Client: The target is a Rhizobium acetyltransferase (GNAT) family protein: MAMQLVKVTEAHHWDAYHNIRQLVLYDLRGRDGYDPQHPDEYRDDRVPLLLLQNGVPVGTVRLDPVESERGIVHMVAILPSLQRQGIGRVMMLALEALALDNALGKLELYADPGAVGFYEKLGWSMTDAHRPSPLITRMIPSSQTS

The starting minibinder is: MTVEEVEKKFLELLDEIIEETAKKGALSKKGKIIAPDENIKMGNKIFKEFRKALKEAKEKEKNQ

Folding the sequences together gives this model.
């Protein structure tokens, strides 16, 4: 079962990206006010990504490369599934691989407090707990072996 | 249908479609993977119906 993380570039990619975010972060949580037209989504220095399982969209994340070979990770959304446990892990590992391919050695995100455990099981570490949404960091190992 | 029943229905439907596309993808990977745009567009149709059903279920819960 092929899992692939792809860059959002075409209209149907954008449709899936916004539909999943609307469902996961808003509709299923009883929240209003998702703005798919927010200008931050369309900046050239943002990397909106779509997770495909056998070609079907199942998750989203946005990667923002910044200075010092770092990436800021935004708006992680995975369709809930009673039968597909571990999709979030697959997406975050694929994101780490993409980050390495783009010379990013460090990823950072501001996690909901309830999600900290999920990220810690993936090798992320809390590096600032004094925020309402803690800062969680991943130092991505780089290989020098041949 | 309640909000929970809508969620279960559409996530199960999505899972079934992912399994169907796995069979299709296995048949079409002769030296290259062409993830057809139709799978993404099919997903989008499902998401639209999911969102519509959720909105209707939420309105029903408000009226009760």
């Amino acid at each position: 079962m092929a899992m692939q993380l792809v860059k959002v570039t075409e209209a149907h990619h954008w449709d899936a990206y916004h539909n999943i975010r609307q469902l996961v972060l808003y509709d299923l949580r009883g929240r209003d006010g998702y703005d798919p037209q927010h200008p931050d989504e369309y900046r050239d220095d943002r990397v909106p990504l779509l997770l495909l399982q056998n070609g079907v969209p199942v998750g989203t994340v946005r990667l923002d490369p910044v200075e010092s070979e770092r990436g800021i990770v935004h708006m992680v959304a995975i369709l809930p599934s009673l039968q597909r446990q571990g999709i979030g892990r697959v997406m975050m590992l694929a994101l780490e691989a993409l980050a390495l391919d783009n010379a990013l050695g460090k990823l950072e995100l501001y996690a909901d407090p309830g999600a900290v455990g999920f990220y810690e099981k993936l090798g992320w570490s809390m590096t600032d707990a004094h925020r309402p949404s803690p800062l969680i960091t991943r130092m991505i190992p780089s290989s020098q072996t041949s | 249908m309640t909000v929970e029943e809508v969620e279960k229905k559409f996530l199960e439907l999505l899972d079934e479609i992912i399994e169907e596309t796995a069979k299709k993808g296995a048949l079409s990977k002769k030296g290259k993977i062409i993830a057809p745009d139709e799978n993404i567009k099919m997903g989008n149709k499902i998401f639209k119906e999911f969102r519509k059903a959720l909105k209707e279920a939420k309105e029903k819960e408000k009226n009760q």

Consultant: Every structure and binding outcome discussed here comes from computation rather than measurement.

Client: In the binder's first helix, E7 rests against the target's L28. Imagine a candidate differing only by E7->V. How does its affinity compare?

Consultant: Its predicted affinity is higher, and it becomes the parent. V7 only grazes L28, while the binder's E12 picks up the target's L82 and its F50 and L54 leave L28. The contacts offer no clear explanation, though removing a charge beside a leucine may help.

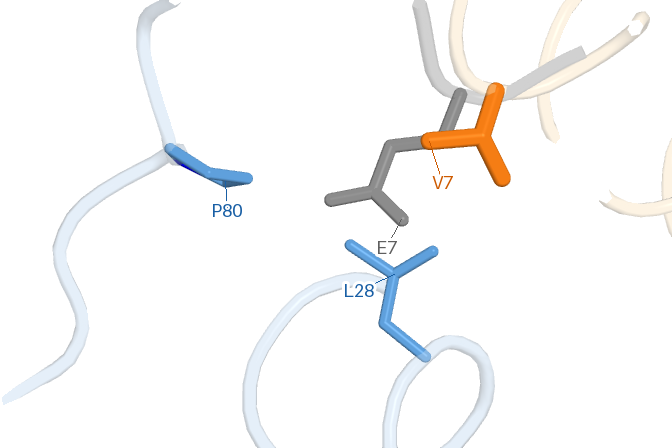
E7->V near the target's L28 and P80, with the old side chain gray, the new one orange and target residues blue. The close-ups each come from a single predicted structure, whose polar contacts are dashed; only those that persist from model to model count as bonds in the text.

Client: The binder's A22 just brushes the target's M1 and N54. How would you characterise A22->E?

Consultant: Predicted binding is greatly impaired. E22 hydrogen-bonds to N54, but the binder's T21 loses its bond to that residue's backbone, and its F47 leaves the target's P57. In this parent, fitting the longer side chain may cost more than the new bond returns.

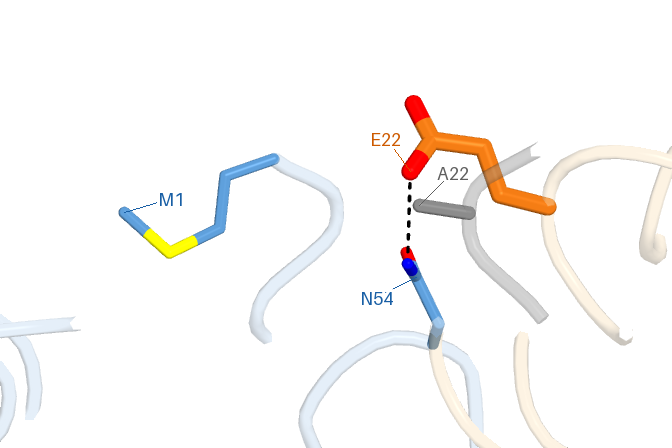
A22->E beside the target's M1 and N54.

Client: In the second helix, K58 hydrogen-bonds to the backbone of the target's D27. True or false: K58->Q binds less tightly than the parent.

Consultant: False; modelled binding is roughly equal. Glutamine makes the same bond, so the positive charge seems unnecessary. The parent stays.

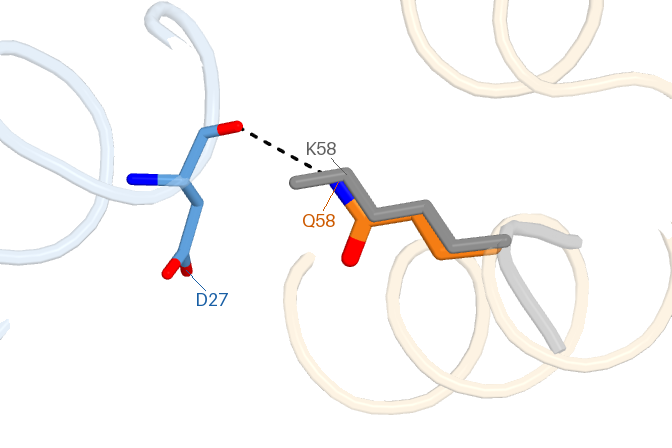
K58->Q with the target's D27.

Client: Suppose we take E12->D/K58->I, changing the binder residues that touch the target's L82 and D27, respectively. What happens to affinity?

Consultant: It is predicted to fall. D12 has no lasting contact, and I58 lies against D27 with no side-chain donor for the hydrogen bond. The binder's F47 also loses the target's P57 and L79. Either mutation could be responsible.

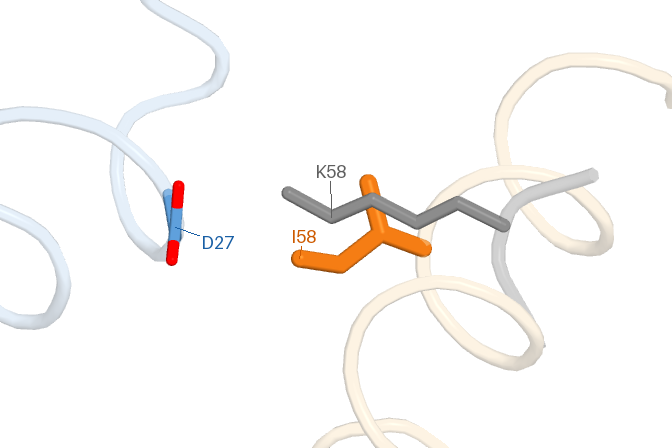
K58->I with the target's D27.

Client: The binder's L11 sits against the target's P80 and L82, and its D37 hydrogen-bonds to the target's H12. What is the outcome of L11->V/D37->L?

Consultant: Computed binding is impaired. V11 keeps both neighbours and adds the target's S81. L37 still touches H12 but cannot hydrogen-bond, and the binder's K41 loses that histidine. Losing a polar partner for H12 is a plausible cause, though the mutations are not separated.

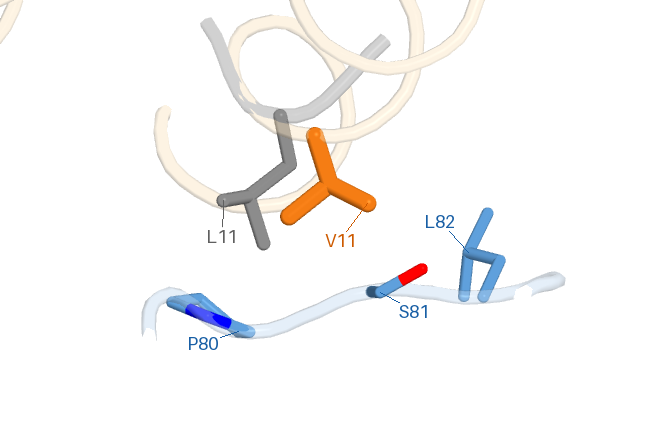
L11->V against the target's P80, S81 and L82.

Client: The binder's I40 nestles among the target's H12, L52 and P57. Is it true that I40->E weakens binding?

Consultant: True, and the predicted loss is large. No reliable bound arrangement emerges, so I cannot describe new contacts. Burying a carboxylate against leucine and proline probably costs too much lost hydration.

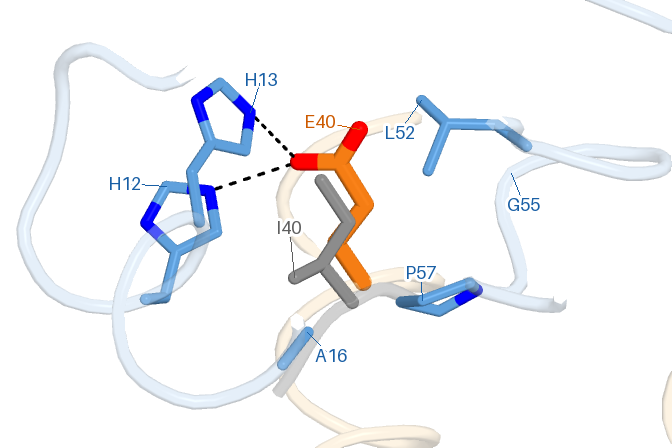
I40->E among the target's H12, H13, A16, L52, G55 and P57.

Client: The binder's L27 has no persistent contact with the target. How does a candidate with L27->F compare?

Consultant: Expected affinity is comparable. The ring reaches the target's A2 and N54, but this seemingly peripheral contact brings no clear benefit, and the mutation is not kept.

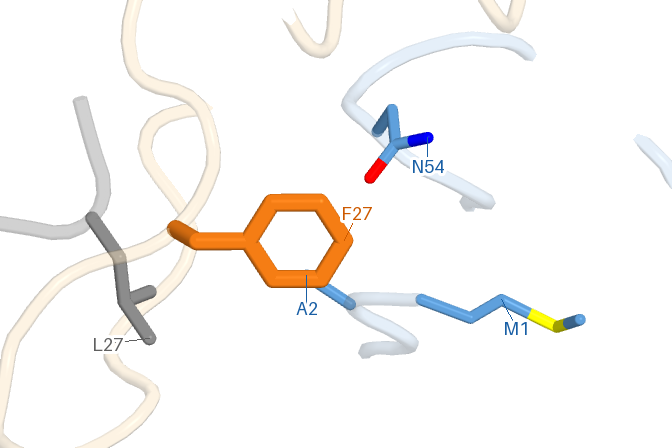
L27->F near the target's M1, A2 and N54.

Client: The binder's F50 leans on the target's L23. How would you describe F50->W?

Consultant: Predicted binding is essentially unchanged. Tryptophan keeps L23 and extends to the target's L79. This hydrophobic patch appears to accept a larger ring without rewarding it, so F50 stays.

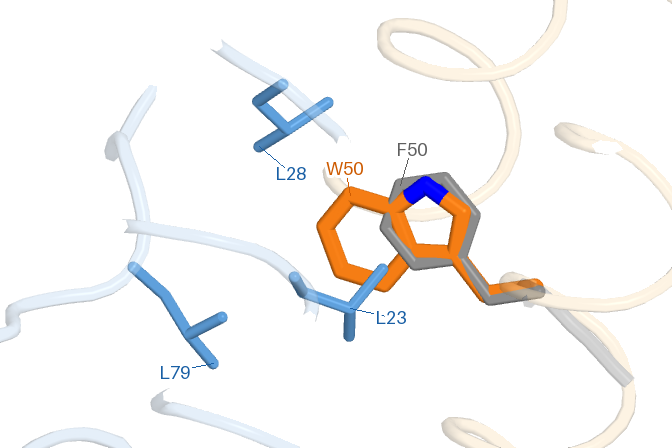
F50->W with the target's L23, L28 and L79.

Client: Back to the binder's A22 and its faint contact with the target's M1 and N54. True or false: A22->L binds less tightly.

Consultant: True, according to the prediction. Leucine settles against N54, but the binder's T21 again loses its backbone bond there, and its F47 loses the target's P57. Both larger residues disturb the same contacts, suggesting that this parent accommodates extra length poorly.

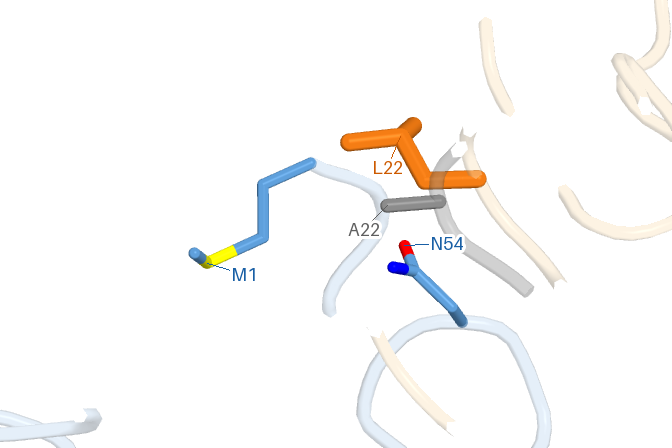
A22->L beside the target's M1 and N54.

Client: The binder's E19 makes no regular target contact. Imagine only E19->K. Where does affinity go?

Consultant: Far lower, in the model. K19 hydrogen-bonds to the target's Q83, but the binder's contacts from E12, T21 and F47 to L82, N54 and P57, respectively, disappear. Reversing the charge near the target's R84 may be unfavorable, although the contacts do not show that directly.

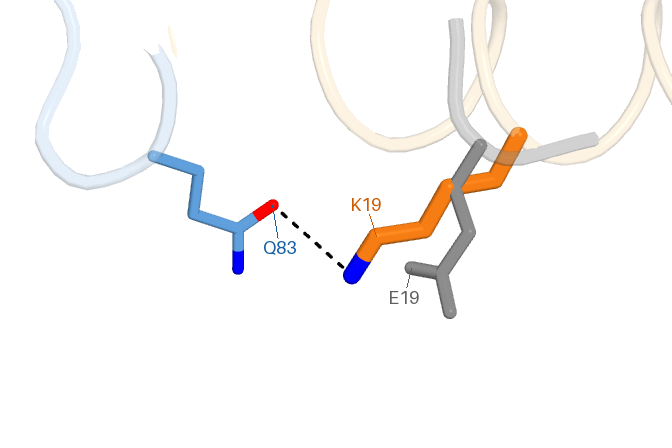
E19->K with the target's Q83.

Client: The binder's L14 skims the target's V56 and L79, while its F50 touches L23. Characterise L14->V/F50->V.

Consultant: Predicted binding is impaired. V14 only grazes the target's V56 and R84, and V50 loses steady contact. Shrinking both probably leaves the hydrophobic face underfilled, though I cannot divide the blame.

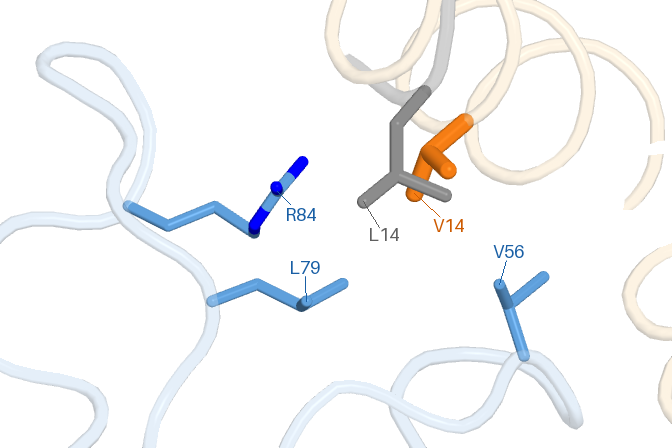
L14->V near the target's V56, L79 and R84.

Client: The binder's N44 hydrogen-bonds to the backbone of the target's H12 and A16 and touches its D15. With F50 still on the target's L23, does N44->E/F50->Y bind less tightly?

Consultant: Yes, far less tightly by prediction, and the binder shifts position. E44 loses the backbone bonds and brings its negative charge near the target's D15. Y50 keeps L23 and hydrogen-bonds to the target's D27. I suspect E44, since asparagine's amide can donate hydrogen bonds and a carboxylate cannot, but it is not isolated here.

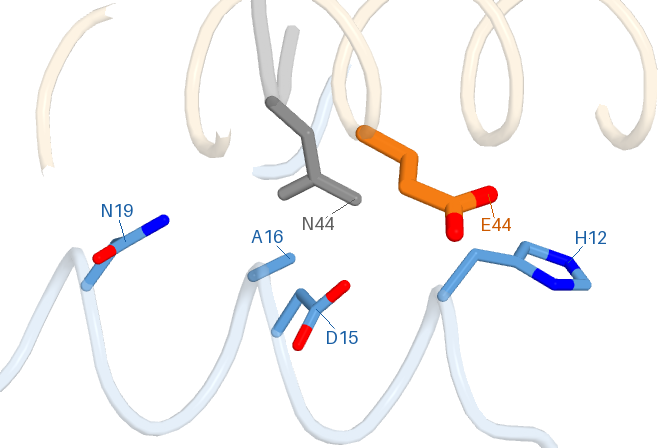
N44->E among the target's H12, D15, A16 and N19.

Client: The binder's E12 touches the target's L82, and its A22 lightly meets M1 and N54. How does affinity compare with E12->G/A22->E?

Consultant: Predicted affinity is higher, so this becomes the parent, with V7 retained. G12 makes no steady contact, while E22 lies against M1 and hydrogen-bonds to its backbone and to N54. The binder's K8 takes over L82, and its L14 and I17 settle on the target's V56, though its T21 loses the bond to N54.

A22->E alone was predicted to be much worse, so its effect depends on position 12. Perhaps glycine lets the helix reseat, or removing one glutamate offsets adding another. Without a candidate carrying E12->G alone, I cannot say how much E22 contributes.

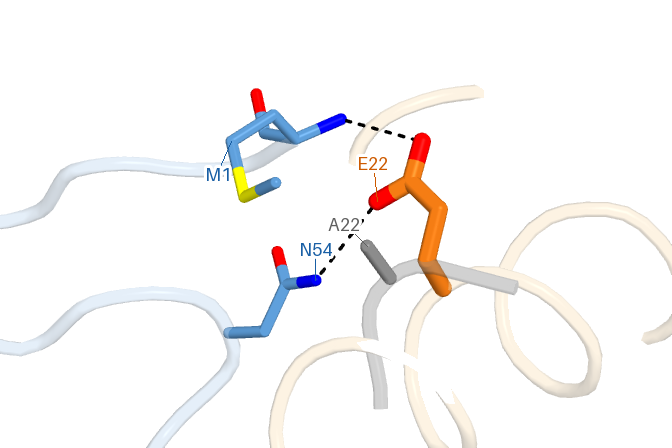
A22->E with the target's M1 and N54.

Client: In this parent, N44 still bonds to the backbone of the target's H12 and A16. What is the result of N44->P?

Consultant: Modelled binding is severely impaired. P44 merely touches H12. Proline cannot donate those hydrogen bonds and may also distort the binder's second helix.

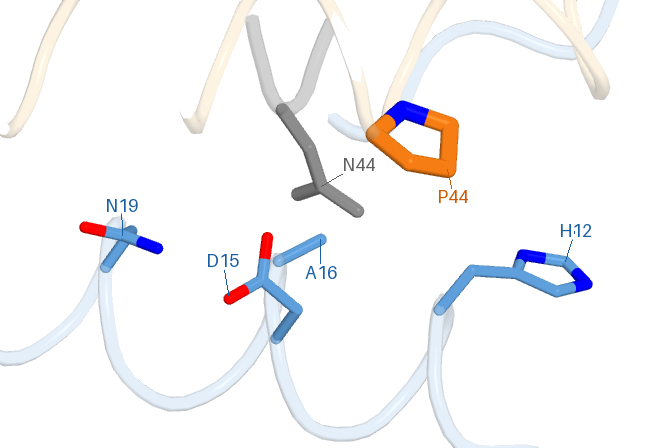
N44->P among the target's H12, D15, A16 and N19.

Client: The binder's L14 now rests on the target's V56. True or false: L14->F binds less tightly.

Consultant: False; predicted binding is about equal. F14 keeps V56 and adds the target's L79, but the binder's F47 loses A16, P57 and L79. The rings may compete for the same surface, so gain and loss cancel. L14 stays.

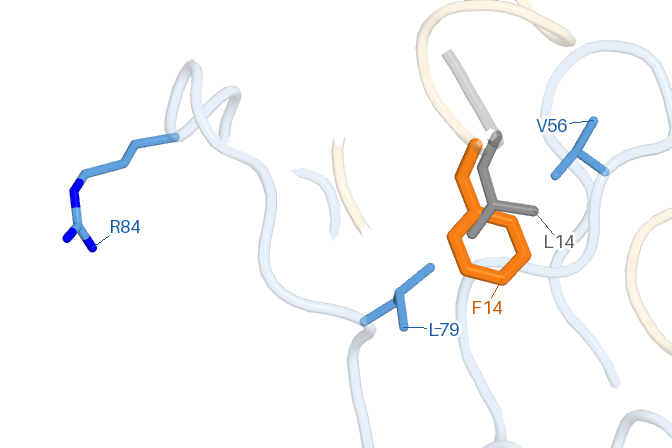
L14->F near the target's V56, L79 and R84.

Client: The binder's own D15 forms a salt bridge with the target's R84, and its N44 holds the backbone of H12 and A16. What affinity would you expect from D15->K/N44->E?

Consultant: A much lower one. K15 loses the bridge and scarcely reaches the target's L82. E44 hydrogen-bonds to H12 but gives up the two backbone bonds. Lysine near R84 may hurt too, though every candidate replacing N44 has fared poorly in the predictions.

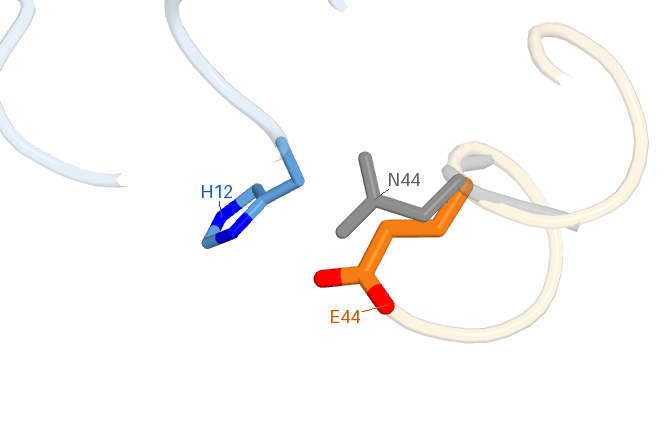
N44->E beside the target's H12, with the old binder laid onto the new pose.

Client: The binder's N39 hydrogen-bonds to the backbone of the target's N54 and lies against G55 and V56. Characterise N39->K.

Consultant: Computed binding is strongly impaired. Lysine retains only G55, and the binder's L14 and I17 come away from V56. The short amide probably fits this turn in a way a long, charged chain cannot, helping to seat both helices.

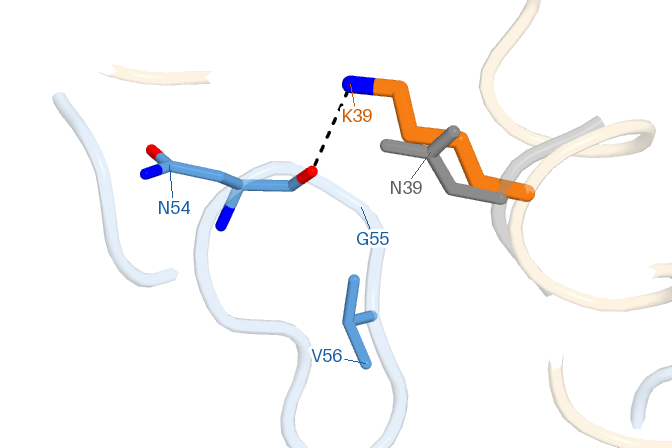
N39->K at the target's N54, G55 and V56.

Client: The binder's D15 pairs with the target's R84, and I33, in the binder's loop, touches the target's N54. Is D15->Q/I33->E a weaker binder?

Consultant: No, predicted binding is roughly the same, and the parent stays. Q15 only brushes the target's Q83 and Q85, and E33 has no stable contact. Unless the mutations offset each other, both the salt bridge and the loop contact are dispensable, perhaps because water readily replaces them.

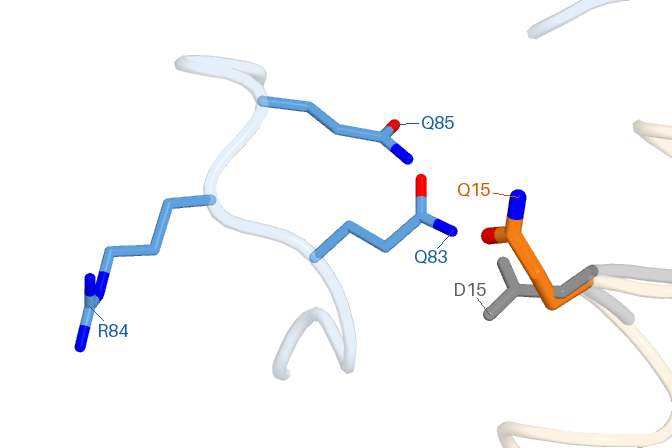
D15->Q near the target's Q83, R84 and Q85.

Client: The binder's I18 touches the target's M1, Q53, N54, V56 and R84, while its I40 fits against H12, L52 and P57. How does I18->N/I40->Q compare?

Consultant: Its predicted affinity is far lower. N18 keeps only Q53 and a hydrogen bond to N54. Q40 bonds to H12 but leaves L52 and P57, and the binder's D37 loses H12. Polar bonds seem a poor exchange for this hydrophobic packing. That fits I40->E, though the share due to I18->N is unknown.

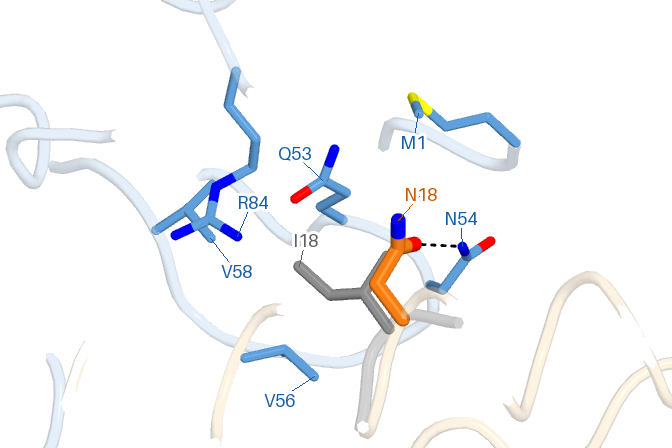
I18->N among the target's M1, Q53, N54, V56, V58 and R84.

Client: Which design is best overall?

Consultant: The one carrying E7->V/E12->G/A22->E, which has a confidently modelled interface and is predicted to bind better than the start: MTVEEVVKKFLGLLDEIIEETEKKGALSKKGKIIAPDENIKMGNKIFKEFRKALKEAKEKEKNQ

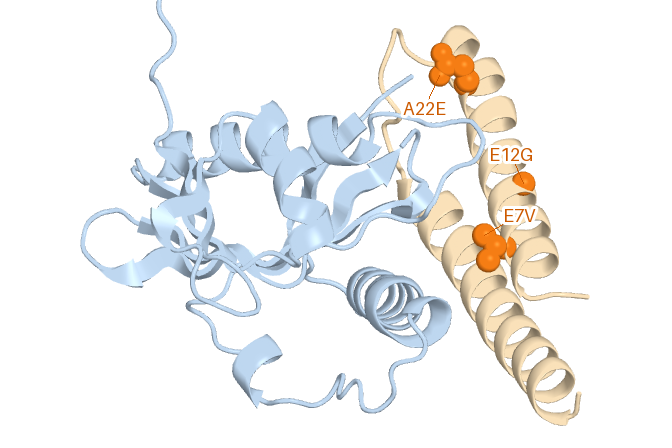
The whole final complex, with the target pale blue, the binder pale orange and side chains that differ from the start as orange spheres.

Client: What does this target want from a binder?

Consultant: The predictions favor a hydrophobic face held by short polar side chains. The binder's I40 covers the target's L52 and P57, and its I18 sits by Q53 and V56. Its F47 spans the target's I20, L23, P57 and L79, although that role rests on contacts alone. Binder positions 14 and 50 suit large hydrophobic residues, with no gain from going bigger.

They also favor asparagine at binder positions 39 and 44, bonding to the target's backbone at N54 and at H12 and A16, and probably D37 as a partner for H12. Valine is preferred to glutamate at 7, and glutamate at 22 is favored only alongside G12. Binder positions 15, 27, 33 and 58 tolerate some change.

The models argue against a charged or polar residue at binder position 40, lysine at 19 or 39, proline and probably glutamate at 44, and shrinking 14 and 50 together. A new hydrogen bond is seldom favored when it displaces existing packing.